# Fitting a nanobody to the helices and strand of a bacterial monooxygenase

A single glutamate stood out in the modelled binding site on this bacterial antibiotic biosynthesis monooxygenase. It projected from a helix and hydrogen-bonded to a run of backbone in the nanobody's CDR2 loop. Nearby, CDR1 met a phenylalanine and a methionine, while CDR3 lay against a further stretch of helix.

Target sequence: MIKVIMERTIKGRNVSEIVRLLRMLRVKAMQQPGYISGETLHAIDDPNSYLVISTWENLKDWEAWFNNPERQKLQAELDKYLEVPTNMRIFTY

Starting nanobody: QLQLVESGGGLVQAGGSMRLSCAASRNSRIIGMGWHRQAPGKQRELVAKIGIVTIDYADSVKGRFTISRDNTKNTVYLQMNSLKVEDTAVYYCAAQTNSGLFDYWGQGTQVTVSS

The structures here were computed, and every statement about binding is a prediction drawn from them, with nothing measured. Each step tested one mutation on the parent sequence, meaning the best design so far, and only improvements were carried forward. Residues are numbered sequentially along each chain, without an antibody numbering scheme.

## CDR2 beside the target's Glu63

The first step changed the nanobody's glycine 51, which only grazed the target's Glu63, to proline. Predicted binding was reduced. The variant could not be placed reliably on the target, perhaps because proline's ring restricted the backbone just ahead of the segment that bonded to Glu63.

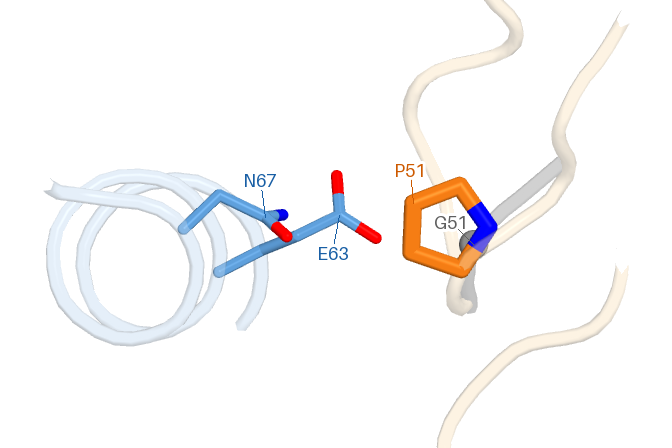
Glycine 51 to proline, with the old residue in gray, the new one in orange and the target's Glu63 and Asn67 in blue. The close-ups each come from a single predicted structure, whose polar contacts are dashed; the text follows the consensus of the predictions, so the two can differ.

The same lightly engaged glycine 51 was next mutated to tyrosine, and predicted binding was essentially unchanged. The ring rested against the target's Glu63 and Asn67. There was apparently room for a large side chain here, though filling it brought no clear benefit.

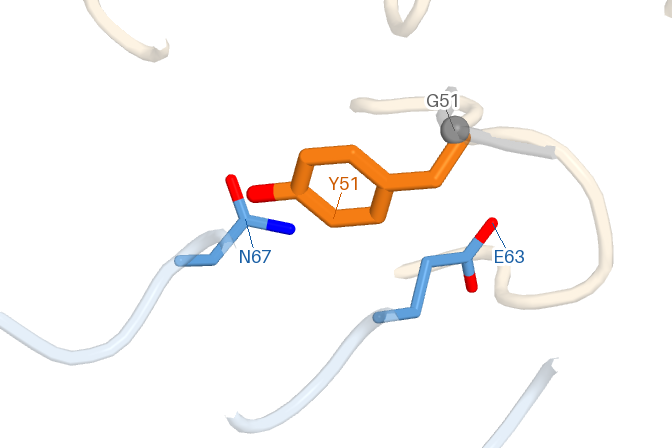
Glycine 51 to tyrosine, beside the target's Glu63 and Asn67.

## The CDR3 loop and the surface around the target's Phe66

In CDR3, serine 99, whose backbone hydrogen-bonded to the target's Arg71, became glutamate. The result was a poorer predicted binder, with no dependable bound arrangement. A longer, charged side chain may have fitted badly in this part of the loop.

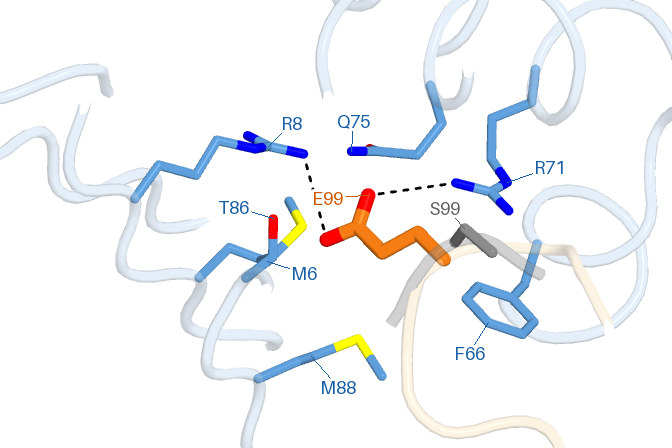
Serine 99 to glutamate, with target residues including Phe66, Arg71, Gln75 and Thr86.

Its neighbour, glycine 100, made a backbone hydrogen bond to the target's Gln72. When it was changed to leucine, the modelled interface deteriorated, and the nanobody's position became uncertain. Glycine allows close approaches and backbone angles that other residues resist, and the loop may have needed either.

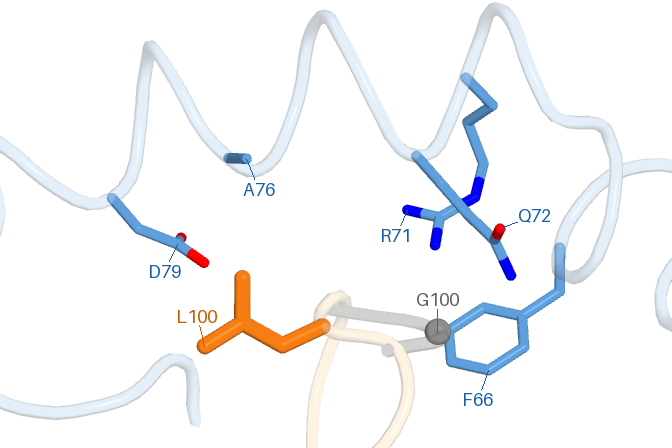
Glycine 100 to leucine, among the target's Phe66, Arg71, Gln72, Ala76 and Asp79.

The next step took isoleucine 31, a CDR1 residue lying against the target's Phe66 and Met88, to tyrosine. Predicted binding was improved, and Tyr31 entered the parent sequence. It kept those contacts, reached the target's Ile90 and hydrogen-bonded to the backbone of Met88, while the nanobody's Gln96 settled against Phe66. Tyrosine probably suited this spot by combining a ring for the hydrophobic surface with a hydroxyl for the strand's backbone.

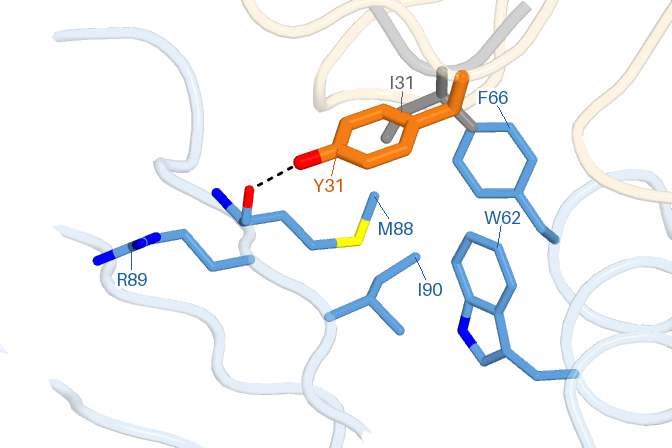
Isoleucine 31 to tyrosine, with the target's Trp62, Phe66, Met88, Arg89 and Ile90.

Back in CDR3, threonine 97 had only a glancing contact with the target's Phe66 and was mutated to glycine. The modelled interface improved, so Gly97 was kept alongside Tyr31. Glycine was no more engaged itself, but the nanobody gained packing between its Thr54 and the target's Glu63, and between its Ser99 and the target's Gln75. Removing a branched side chain may have let the loop seat more comfortably.

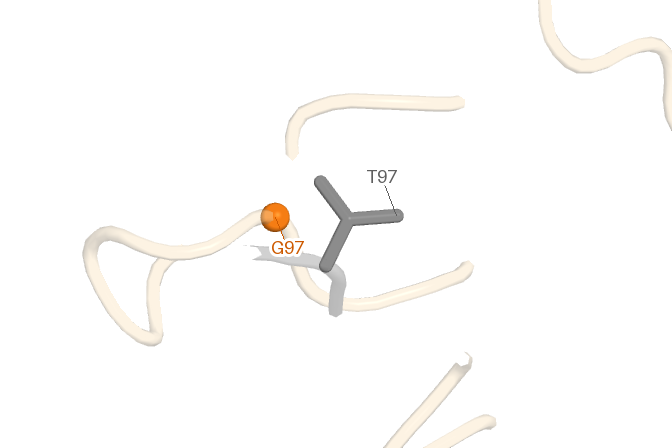
Threonine 97 to glycine, with no target residue near enough to be drawn.

Serine 99, now touching the target's Gln75 as well as bonding to Arg71, was changed to leucine. This variant was a poorer predicted binder. Leucine added contact with the target's Ala76, but the nanobody's Asn98 lost its bond to Arg71 and its packing against Thr86, and Thr54 lost its packing against Glu63. The extra bulk seems to have shifted the loop.

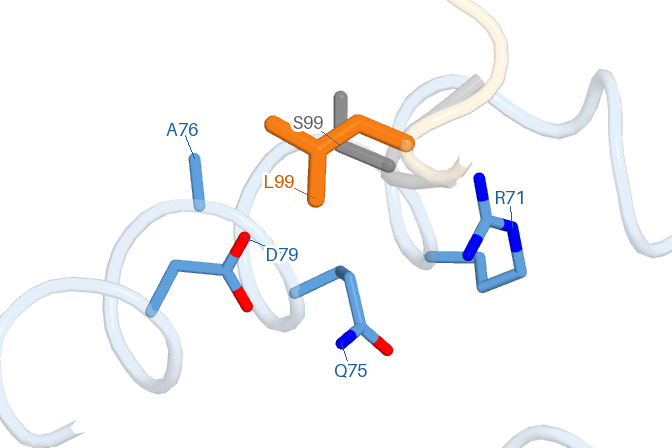
Serine 99 to leucine, near the target's Arg71, Gln75, Ala76 and Asp79.

Starting from the same contacts, serine 99 was then mutated to phenylalanine. Predicted binding was reduced. Phenylalanine preserved serine's interactions and reached the target's Asp79, and the nanobody's Ile52 picked up the target's Trp62. These contacts do not explain the decline, although covering a charged aspartate with a nonpolar ring could carry a cost.

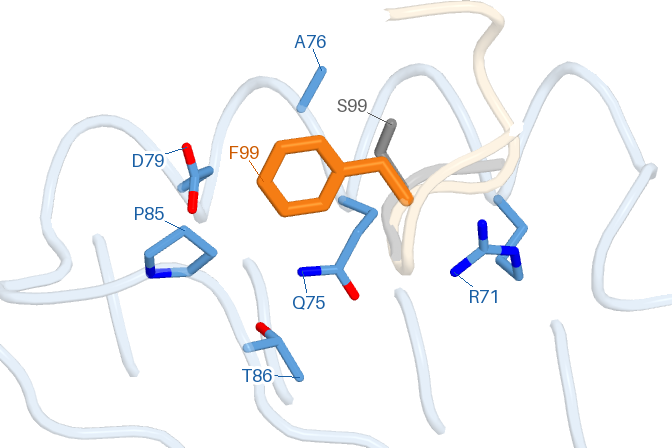
Serine 99 to phenylalanine, with target residues including Arg71, Gln75, Ala76 and Asp79.

## Both loops along the helical face

Threonine 54 in CDR2 sat against the target's Glu63 and hydrogen-bonded to it through both backbone and side chain. On changing it to proline, the modelled interface deteriorated sharply. Proline still touched Glu63, but the bonds were gone, as expected for a residue with neither a backbone NH nor a hydroxyl. That loss probably unsettled the wider fit, since the nanobody's Tyr31 and Val53 also parted from the target's Ile90 and Lys60, respectively.

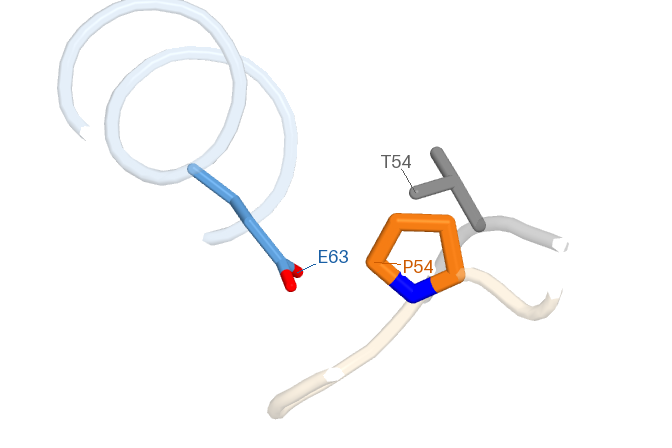
Threonine 54 to proline, next to the target's Glu63.

Another step changed glycine 100, the backbone partner of the target's Gln72, to threonine. This was a far poorer predicted binder, and no convincing complex emerged. As with leucine, the likely difficulty was adding a side chain where the loop favored none.

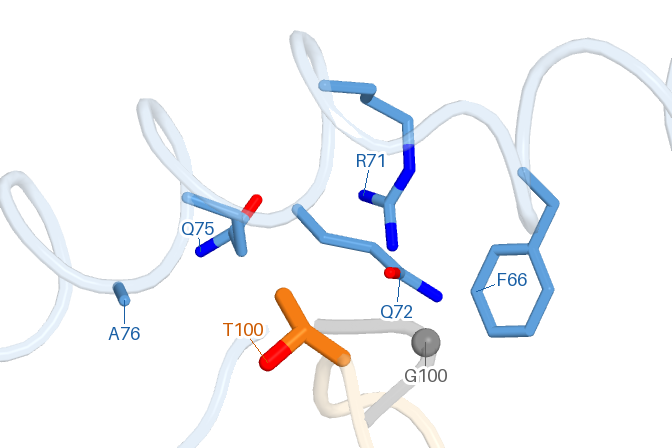
Glycine 100 to threonine, among the target's Phe66, Arg71, Gln72, Gln75 and Ala76.

Glycine 97, still just brushing the target's Phe66, was mutated to phenylalanine. Predicted binding was reduced. The ring made no more of Phe66 than glycine had, and the nanobody's Ser99 slipped off the target's Gln75. Together with the threonine comparison, this suggested that position 97 acted through loop shape.

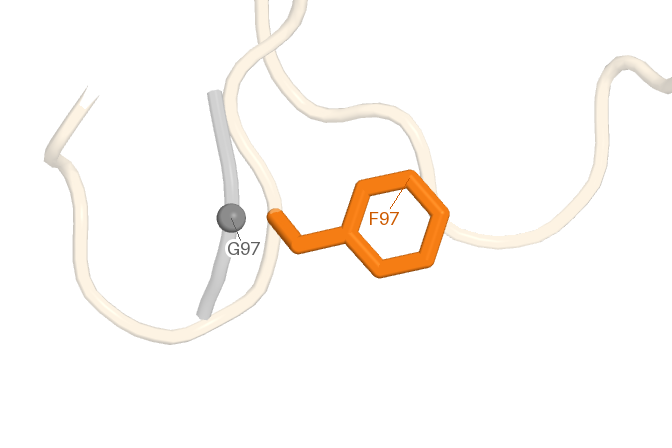
Glycine 97 to phenylalanine, with no target residue within drawing distance.

In CDR2, isoleucine 52 leaned on the target's Leu59 and bonded through its backbone to Glu63. Changing it to tyrosine left predicted binding about the same, so isoleucine stayed. Tyrosine held those interactions and reached the target's Ile90, while the nanobody's Asn98 switched its hydrogen bond from the backbone of the target's Thr86 to the side chain. Either bulky residue seemed able to cover Leu59.

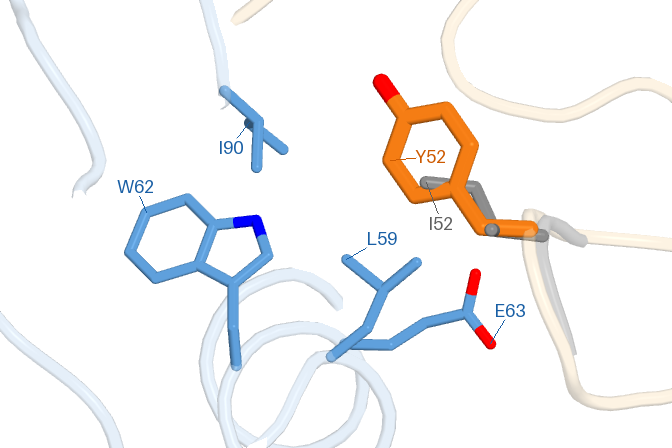
Isoleucine 52 to tyrosine, with the target's Leu59, Trp62, Glu63 and Ile90.

Earlier in that loop, lysine 49, which hydrogen-bonded to the target's Asn67, became threonine. The variant was a better predicted binder, and Thr49 joined the parent sequence. Threonine made no lasting contact with the target, but CDR1 rearranged. Its Ile30 came to rest on the target's Met88 and Ile90, and its Tyr31 lost the bond to Met88. Its Arg29 gave up a bond to the target's Asn87 and moved away from the similarly charged Arg89. Added packing and less repulsion may have outweighed the lost bonds, though how the mutation caused this shift was unclear.

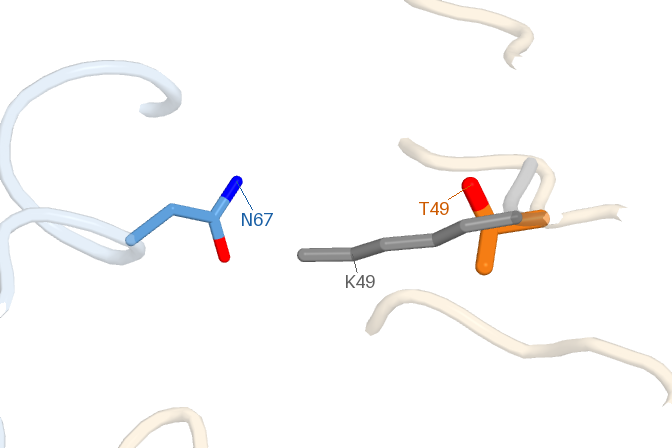
Lysine 49 to threonine, near the target's Asn67.

## From the target's strand back to its helices

Tyrosine 31, nestled against the target's Phe66 and Met88, was next changed to tryptophan. Predicted binding was greatly reduced. The larger ring also reached Ile90, and the nanobody's Arg29 regained its bond to Asn87. However, the nanobody's Ile30 left Met88 and Ile90, and its Ser99 left Gln75. Tryptophan may have been too broad to share the patch with its neighbour.

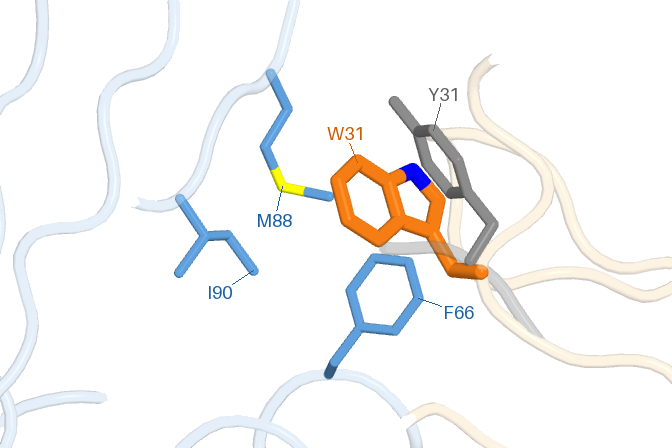
Tyrosine 31 to tryptophan, with the target's Phe66, Met88 and Ile90.

Glycine 100, with its backbone still bonded to the target's Gln72, was mutated to glutamate. The modelled interface deteriorated severely, leaving no trustworthy placement. Hydrophobic, polar and charged replacements had now all fared poorly, which pointed to a need for glycine itself.

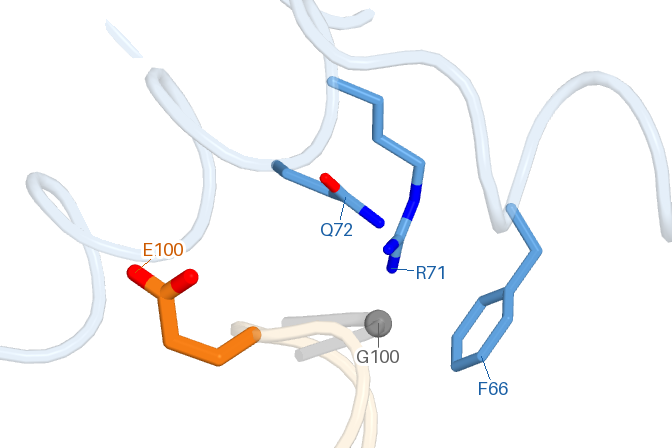
Glycine 100 to glutamate, overlaid on the parent's pose, with the target's Phe66, Arg71 and Gln72.

Serine 99 to glutamate was then tested in the updated parent, where serine touched the target's Gln75 and bonded to Arg71. It gave a much poorer predicted binder. Glutamate kept those contacts but pressed against the target's Asp79, bringing negative charges together. In the nanobody, Asn98 lost its bond to Arg71, and CDR1 reverted, regaining its earlier hydrogen bonds but losing the Ile30 packing and returning Arg29 to the target's Arg89. Repulsion probably compounded the size problem suggested by leucine and phenylalanine.

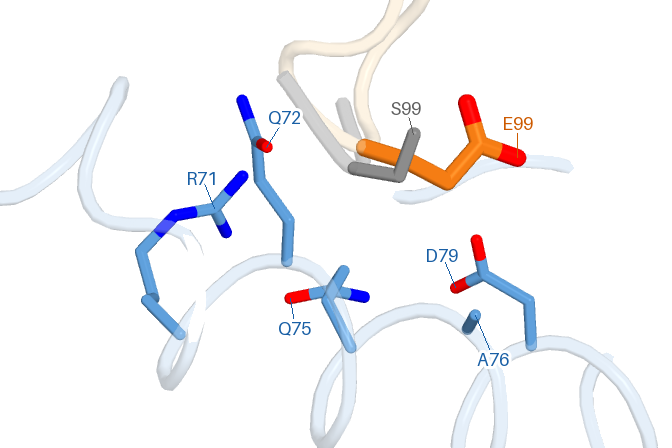
Serine 99 to glutamate, among the target's Arg71, Gln72, Gln75, Ala76 and Asp79.

Valine 53 in CDR2, which lay against the target's Lys60 and made a backbone bond to Glu63, was changed to lysine. Predicted binding was strongly reduced. Lysine retained those contacts and added the target's Leu59. The nanobody's Tyr31 regained its bond to Met88, but its Ile30 packing and its Asn98 bond to Arg71 vanished, and its Arg29 crowded the target's Arg89. A long, positive side chain beside Lys60 may have tilted the whole nanobody.

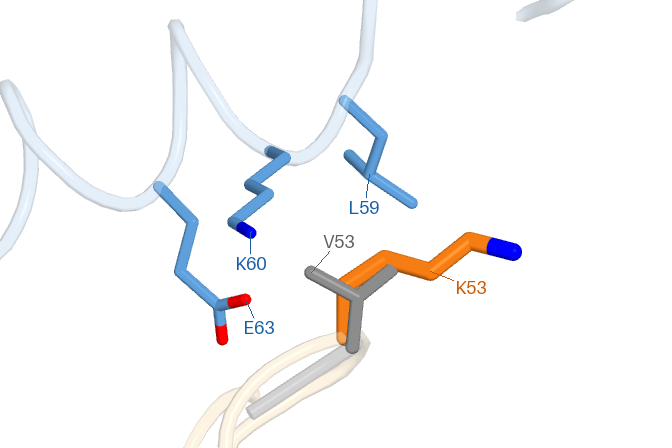
Valine 53 to lysine, beside the target's Leu59, Lys60 and Glu63.

## What this target wants from a binder

The best design combined isoleucine 31 to tyrosine, lysine 49 to threonine and threonine 97 to glycine. It was a far better predicted binder than the start, although its modelled interface was only moderately confident.

Final nanobody: QLQLVESGGGLVQAGGSMRLSCAASRNSRIYGMGWHRQAPGKQRELVATIGIVTIDYADSVKGRFTISRDNTKNTVYLQMNSLKVEDTAVYYCAAQGNSGLFDYWGQGTQVTVSS

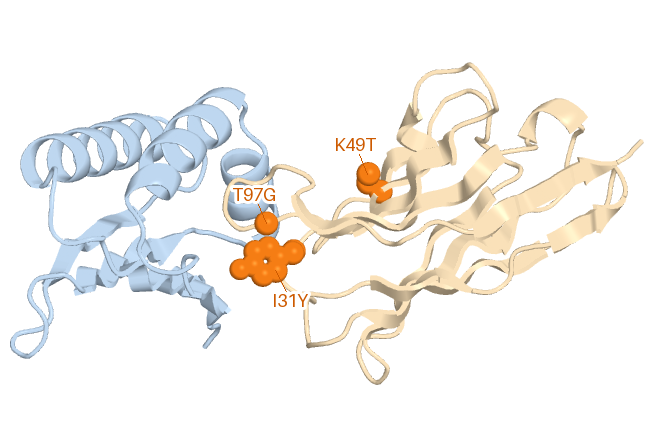
The final complex, with the target in pale blue, the nanobody in pale orange and the side chains that differ from the start as orange spheres.

On the target's hydrophobic patch of Phe66, Met88 and Ile90, the predictions favored the nanobody's Ile30 beside Tyr31, with tyrosine preferred to isoleucine or tryptophan. At the target's Glu63, they favored hydrogen bonds from the backbone of nanobody residues 52 to 54 and from the Thr54 hydroxyl. Position 52 accepted isoleucine or tyrosine, while 53 did better with compact valine than with lysine.

In CDR3, Gln96 engaged the target's Phe66 and Asn67, and residues 98 to 101 held its Arg71, Gln72, Gln75 and Thr86. Here the predictions favored small residues: glycine at 97 and 100, and serine at 99. They also preferred threonine to lysine at nanobody position 49, even at the cost of a direct bond.

The predictions argued against proline at 51 or 54, bulk at 97, 99 or 100, negative charge near the target's Asp79, and positive charge near its Lys60. They also suggested that a larger side chain's new contacts should be weighed against those its neighbours lose.